# Fitting a Minibinder to an F5/8 Type C Domain

A tyrosine stands on a helical stretch of this F5/8 type C domain-containing protein from Hemiptera, offering both an aromatic ring and a hydroxyl in a site made mostly of loops. Facing it is a helical minibinder of 70 residues. Every structure and binding outcome here is a computational prediction, and none comes from an assay.

Target: MNFQHFECRVSSVLNRDVKQYGKKYLFDENEETCWSSDQGSPQWIEVVFNEEKTISSIIIQFQGGFVGQDCIFEIKTPQASQIDHPFYPDDINTPQIFNFEKICAKSVRIVFKKSTDFFGRIVIYRLSFVNSLIF

Starting binder: MVDELLEFIETEDPAWLKSILESMQAYLSRKYGREISGREALARVAAGEGAQFAGAFARIKRLYRRKLAQ

Predicted structure:
């Protein structure tokens, strides 16, 4: 699926029901809609930018109870190197900000090795890549 | 209100509402070392147990109220 400035892929969708739970709901800025993975671990999201993008933060809003555990941002640069940033979300429903040193990214793969859901499911309302110029 | 929310979850499709209830049940079952029914899970979350589910519970209530307004 090609969004405004990137392509996105996800590991799974609950009951393969892309219409209700598909990846497009990660980016529609609507708290009434979400991407919901199927059961099992690991789950992942992959975003490939049409043009390389400088980012310093990733913002994720999970559904509490369906939050990733032991997670990694796998960031690929235009020079084909990969930088891994482990991150550890809290099991809450509000948006969470994960900061790192500014980096030019060709793609980002977000890996959720486990979930706070017993069945391994991940539910996300919102995903954003940010390059803040405000200090 | 719990009985009405339980019926709403059980009769509505999308499957997401049911998976929230399943997650609540699994969490509480593990915490208490016994099977927890959907009704008990909702009642306990409504009373403040499983703070991680507070947002999901509020969303279930909002969706139920929206259904009633149709």
């Amino acid at each position: 699926m090609n969004f405004q400035h990137f392509e996105c892929r996800v590991s799974s969708v609950l009951n393969r029901d892309v219409k209700q739970y598909g990846k497009k709901y990660l980016f529609d800025e609507n708290e009434e809609t979400c991407w919901s993975s199927d059961q099992g671990s690991p789950q992942w999201i992959e975003v490939v930018f049409n043009e390389e993008k400088t980012i310093s933060s990733i913002i994720i809003q999970f559904q509490g109870g369906f939050v990733g555990q032991d997670c990694i941002f796998e960031i690929k640069t235009p020079q084909a190197s990969q930088i891994d940033h482990p991150f550890y979300p809290d099991d809450i429903n509000t948006p969470q900000i994960f900061n790192f040193e500014k980096i030019c990214a060709k793609s980002v793969r977000i890996v959720f090795k486990k979930s706070t859901d017993f069945f391994g499911r991940i539910v996300i309302y919102r995903l954003s890549f940010v390059n803040s110029l405000i200090f | 209100m719990v009985d009405e929310l339980l019926e709403f979850i059980e009769t509505e499709d999308p499957a997401w509402l049911k998976s929230i209830l399943e997650s609540m049940q699994a969490y509480l079952s593990r915490k208490y070392g016994r099977e927890i029914s959907g009704r008990e899970a909702l009642a306990r979350v409504a009373a403040g147990e499983g703070a991680q589910f507070a947002g999901a519970f509020a969303r279930i209530k909002r969706l139920y109220r929206r259904k009633l307004a149709q």

Each variant makes one substitution in the reference, meaning the best design so far. Substitutions are always in the binder, whose second and fourth helices face the target.

## First contacts on both helices

Does Ala15 to Phe make the binder stickier? No, it is predicted to be about equally sticky. At the start of helix 2, alanine only grazes the target's Leu14, Asn15 and Tyr21. The ring settles against Asn15, but binder Trp16 loses its backbone hydrogen bond to Tyr21, so gain and loss may cancel.

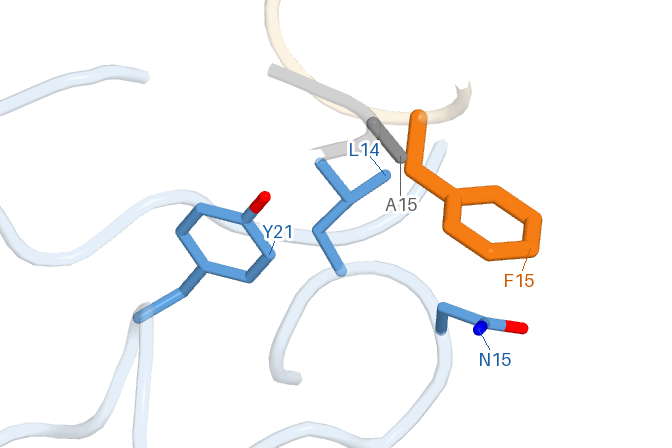
Ala15 to Phe near target Leu14, Asn15 and Tyr21, with the old side chain gray, the new one orange and target residues blue. Only one of the repeated predictions is pictured each time, with dashes for its possible hydrogen bonds; the text counts only contacts that most of the models share.

Is Phe53 to Ala better, worse or equivalent? It gives a worse predicted binder. This helix 4 ring rests on target Gly65, where the absence of a side chain lets a flat group approach the backbone. Alanine probably cannot fill that space, though the variant's placement is too uncertain to describe its contacts.

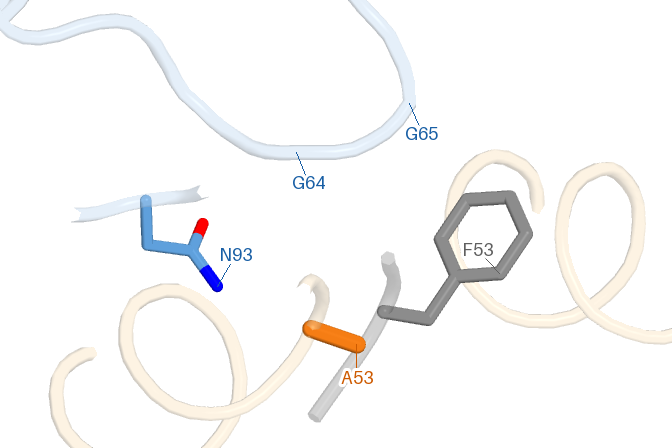
Phe53 to Ala beside target Gly64, Gly65 and Asn93.

What does Pro14 to Asp do to the interaction? It tightens it greatly in the model. Proline, in the loop before helix 2, hardly reaches target Tyr21, whereas aspartate hydrogen bonds to it, a natural pairing for a carboxylate. Binder Ser19 and Glu22 also gain contacts with the target's Phe66 and Phe119 respectively, although Trp16 leaves target Cys34. This variant becomes the reference.

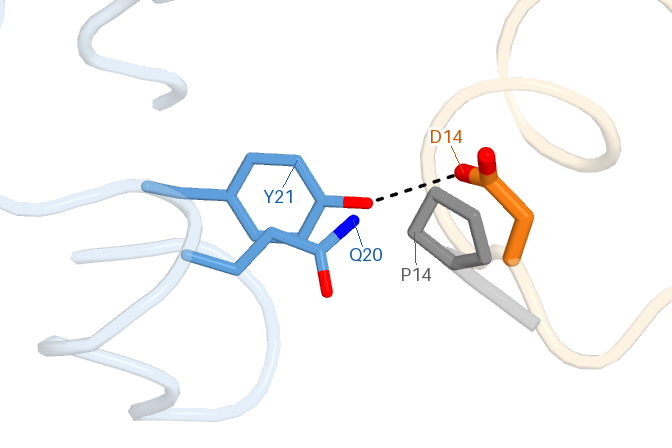
Pro14 to Asp beside target Gln20 and Tyr21.

How does binding fare with Ile20 to Thr? Predicted binding improves. In helix 2, isoleucine lies against the target's Gln63 and Phe66. Threonine keeps the Phe66 contact and adds a hydrogen bond to target Arg121, suggesting that its methyl and hydroxyl suit this partly polar spot. Binder Asp14 also gains a bond to target Gln20, while Trp16 and Ser19 lose backbone bonds. Thr20 joins Asp14 in the reference.

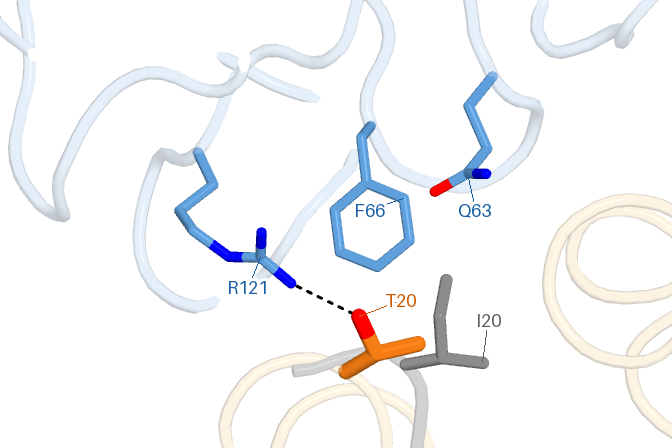
Ile20 to Thr among target Gln63, Phe66 and Arg121.

## The approach to helix 2

Is the binder stickier with Ala15 to Tyr? No, the prediction is about the same. Alanine now sits against target Leu14 and Asn15, and tyrosine touches those same residues, while binder Asp14 loses its bond to Gln20. The extra bulk finds no new partner.

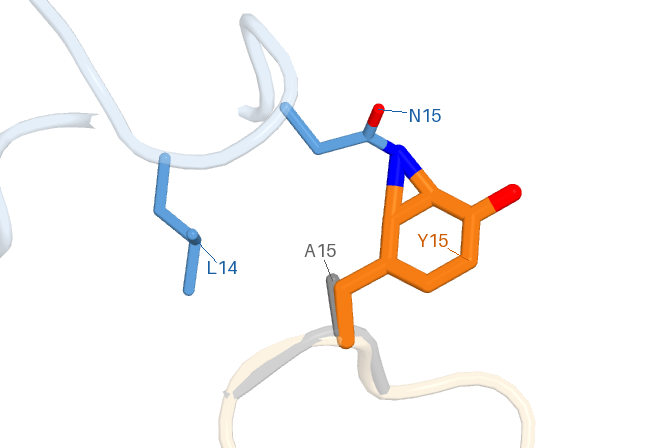
Ala15 to Tyr beside target Leu14 and Asn15.

Does Asp14 to Ser give a better, worse or equivalent binder? A far worse one, by prediction. Aspartate hydrogen bonds to target Gln20 and Tyr21 and nestles against the tyrosine. Serine, shorter and uncharged, only brushes Tyr21. The return of binder Trp16's backbone bond to that residue apparently cannot compensate.

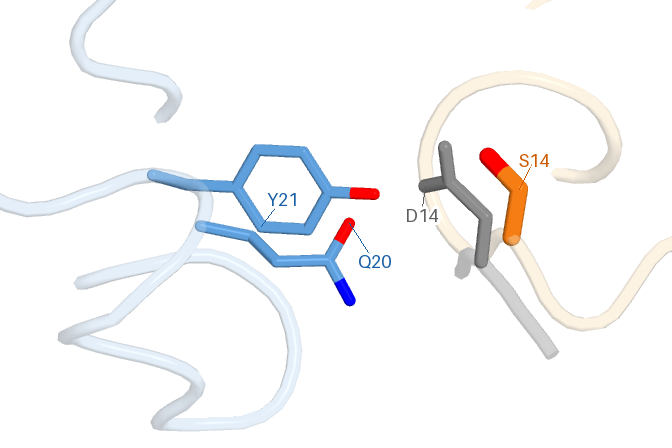
Asp14 to Ser near target Gln20 and Tyr21.

## Helix 4 and the glycine loop

What happens to the interaction with Gln52 to Leu? It is predicted to loosen sharply. Glutamine lies against target Gly65 and Asp91, and its backbone bonds to that of Gly65. Leucine keeps both neighbours but loses the bond, while binder Arg59 gains one to target Tyr21. A purely greasy side chain may sit poorly beside the charged Asp91.

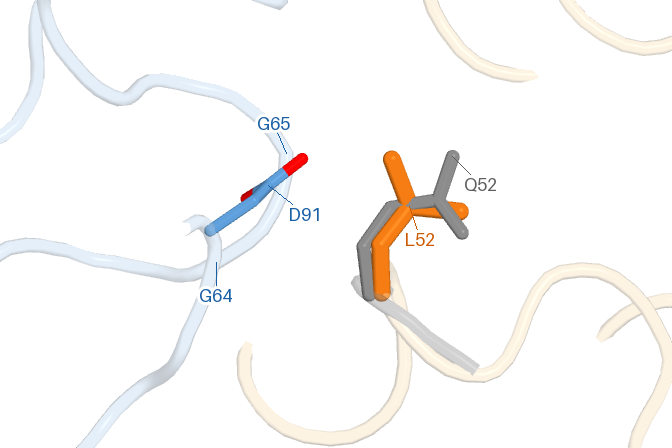
Gln52 to Leu beside target Gly64, Gly65 and Asp91.

What is the binding outcome of Gly55 to Ser? Computed binding is essentially unchanged. Glycine, a turn further along helix 4, makes only glancing contact with target Asn93. Serine rests against it without forming a hydrogen bond, so there seems to be room here but little reward.

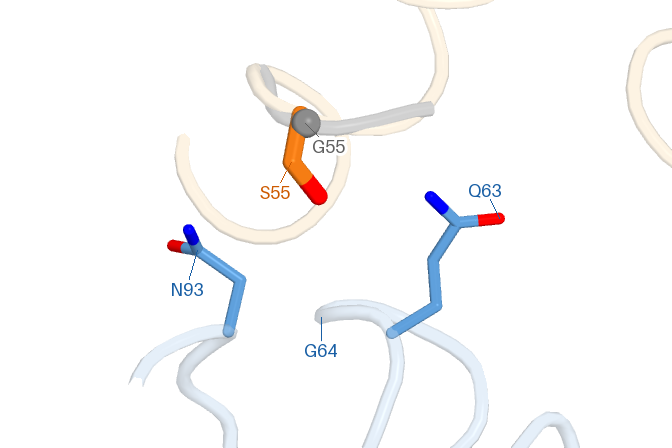
Gly55 to Ser near target Gln63, Gly64 and Asn93.

## Around the target's Tyr21 and Arg121

Does Asp14 to Asn make the binder stickier? No, it is predicted to be far less sticky. Asparagine has nearly the same shape and still bonds to target Tyr21, but it loses the Gln20 bond and the snug fit against the tyrosine. The carboxylate, a stronger hydrogen bond acceptor than an amide, appears to matter.

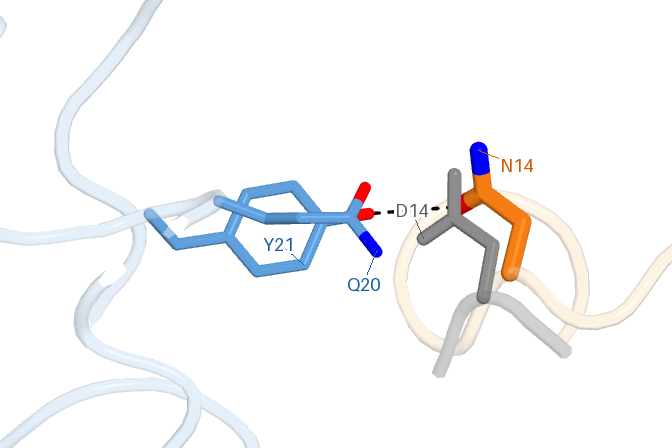
Asp14 to Asn beside target Gln20 and Tyr21.

Is Asp14 to Glu better, worse or equivalent? The modelled binder is much worse. Glutamate keeps the charge but adds a methylene, and it merely skims Gln20 and Tyr21. Binder Thr20 also loses its bond to target Arg121, though Trp16 regains its backbone bond to Tyr21. Together with serine and asparagine, this suggests that position 14 needs both the charge and the reach of aspartate.

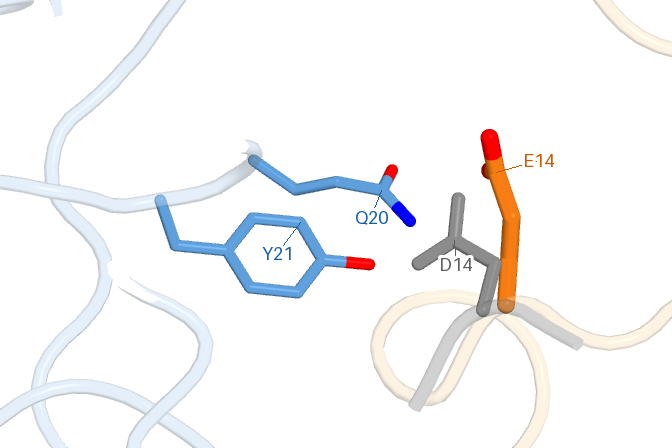
Asp14 to Glu near target Gln20 and Tyr21.

What does Thr20 to Ala do to the interaction? It loosens it greatly in the prediction. Alanine cannot bond to target Arg121 and scarcely reaches Phe66, and binder Phe53 loses touch with Phe66 too. Arg121 finds other partners in the binder's Ser19 backbone and Glu22, to no apparent rescue. Since isoleucine also trails threonine, both bulk and a hydroxyl probably count here.

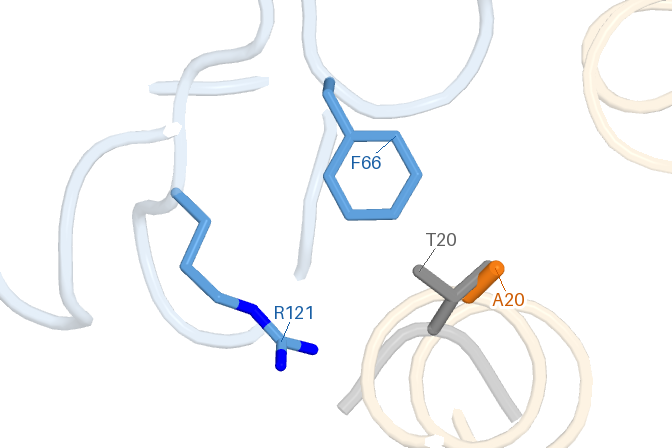
Thr20 to Ala beside target Phe66 and Arg121.

How does binding fare with Trp16 to Glu? Predicted binding is badly impaired. This helix 2 tryptophan lies against the target's Tyr21 and Gln63 and hydrogen bonds to Gln63. Glutamate stays against Tyr21, adding a backbone bond, but loses Gln63, and binder residues 14 and 15 shed contacts as well. A flexible, charged chain is probably a poor replacement for a ring bridging these residues.

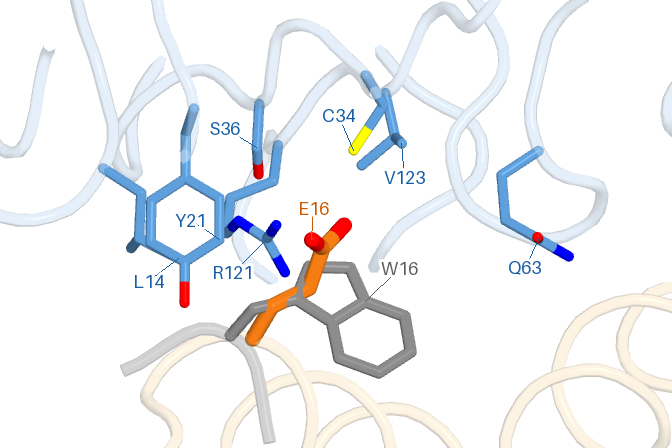
Trp16 to Glu among target residues including Leu14, Tyr21, Gln63 and Arg121.

Is the binder stickier with Ala15 to Leu? No, it is expected to be much less sticky. Leucine keeps alanine's contact with target Asn15 and loses the one with Leu14. The contacts do not explain so large a drop, since phenylalanine also touches only Asn15 and is tolerated.

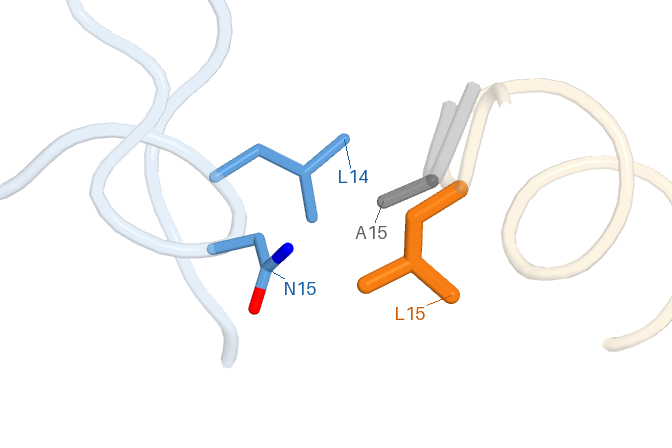
Ala15 to Leu beside target Leu14 and Asn15.

Does Ser23 to Phe give a better, worse or equivalent binder? The prediction is far worse. Further along helix 2, serine tucks against target Phe66 and hydrogen bonds to Asp117. Phenylalanine cannot make that bond and may be too large for the space, but the model cannot place this variant reliably, so crowding remains a guess.

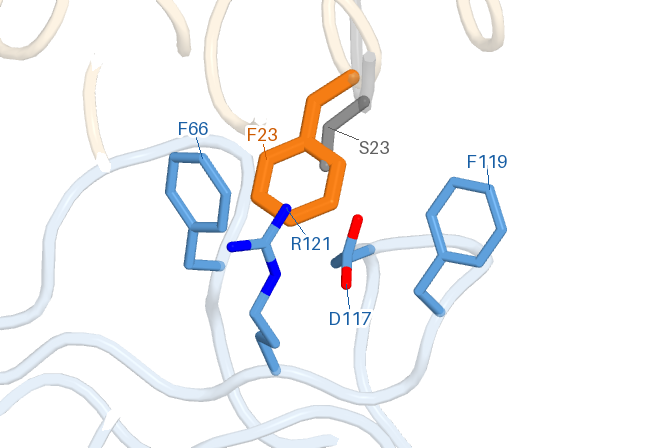
Ser23 to Phe near target Phe66, Asp117, Phe119 and Arg121.

## Where both helices flank the target's Gln63

What happens to the interaction with Gln52 to Ser? It loosens in the model. Serine gives up glutamine's contacts with target Gly65, instead touching Gly64, bonding to Asp91 and making a backbone bond to Asn93. It costs less than leucine, which fits a preference for polarity, but glutamine's longer chain may cover the loop better.

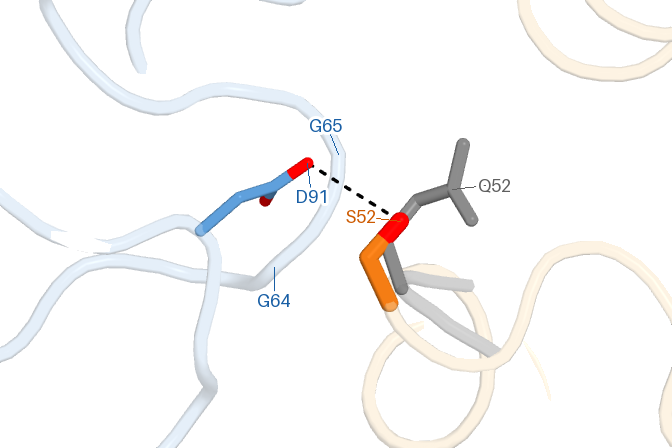
Gln52 to Ser beside target Gly64, Gly65 and Asp91.

What is the binding outcome of Arg59 to Ala? Computed binding is severely impaired. In the reference, this helix 4 arginine only lightly touches the target's Tyr21, Glu32, Cys34, Gln63 and Tyr125, and alanine retains just a faint contact with Tyr125. Binder Asp14 also loses its Gln20 bond and its close fit to Tyr21. The arginine may steady that region or complement the charge of Glu32, contributing more than its light contacts suggest.

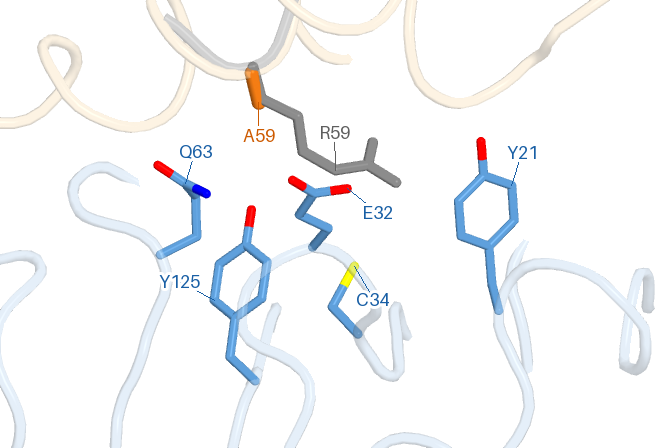
Arg59 to Ala near target Tyr21, Glu32, Cys34, Gln63 and Tyr125.

Does Trp16 to Tyr make the binder stickier? Yes, it is predicted to be stickier. Tyrosine keeps tryptophan's contacts with target Tyr21 and Gln63, including the Gln63 hydrogen bond, and also reaches Leu14. Binder Ser19 gains a bond to target Arg121, and Gln52 trades its backbone bond with Gly65 for one to Asn93. The slimmer ring seems to fit better while preserving the bridge that glutamate loses. Tyr16 enters the reference.

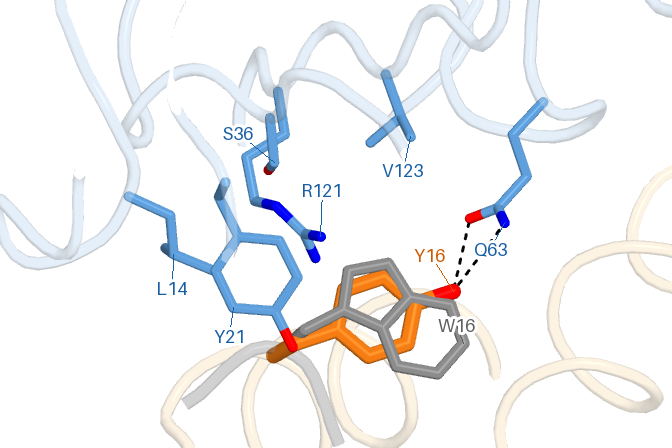
Trp16 to Tyr among target residues including Leu14, Tyr21, Gln63 and Arg121.

Is Gly55 to Val better, worse or equivalent? It is equivalent in the prediction. Glycine sits at the fringe of target Gln63, Asn93 and Tyr125, while valine presses against the last two. As with serine, added contact brings no clear benefit, so glycine stays.

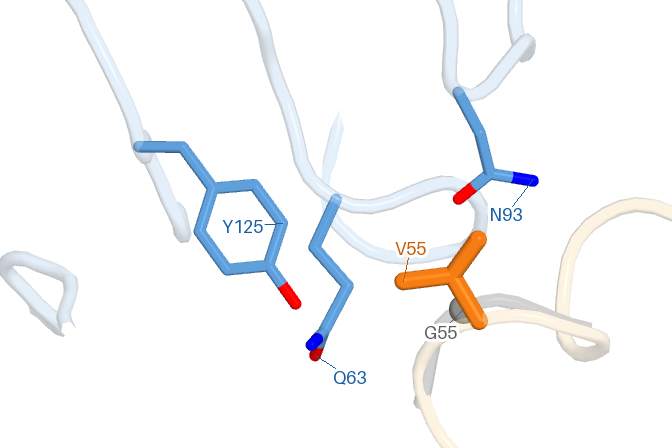
Gly55 to Val near target Gln63, Asn93 and Tyr125.

## The interface as a whole

The best design carries Pro14 to Asp, Trp16 to Tyr and Ile20 to Thr. It is predicted to bind far better than the starting binder, and its interface is modelled with confidence.

Final binder: MVDELLEFIETEDDAYLKSTLESMQAYLSRKYGREISGREALARVAAGEGAQFAGAFARIKRLYRRKLAQ

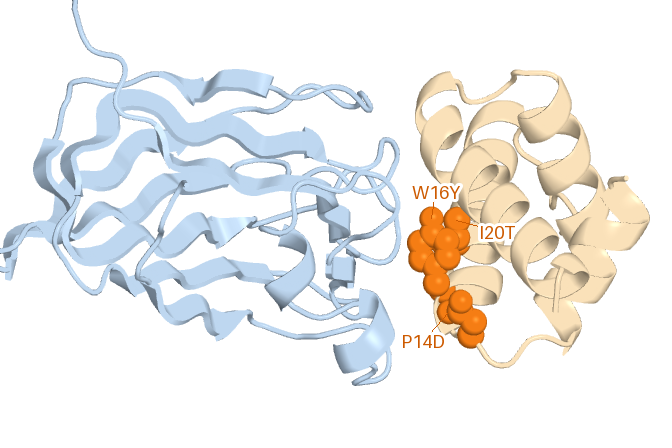
The final complex, with the target pale blue, the binder pale orange and the side chains that differ from the start as orange spheres.

Around helix 2, the predictions favor precisely sized side chains that can hydrogen bond. Binder position 14 wants aspartate for the target's Gln20 and Tyr21, and position 16 wants a polar aromatic, preferably tyrosine, spanning Leu14, Tyr21 and Gln63. Threonine at 20 and serine at 23 both lie against target Phe66, bonding to Arg121 and Asp117 respectively.

On helix 4, they favor keeping Gln52 and Phe53 over the target's glycine loop and Arg59 near Glu32. The binder's Arg62 and Arg66 also meet Glu32, though neither is varied here. Enlarging position 15 or 55 offers no predicted gain, and leucine at 15 is costly. The models argue against near substitutes for Asp14, glutamate at 16, a bulky ring at 23, leucine or serine at 52, and trimming 20, 53 or 59 to alanine.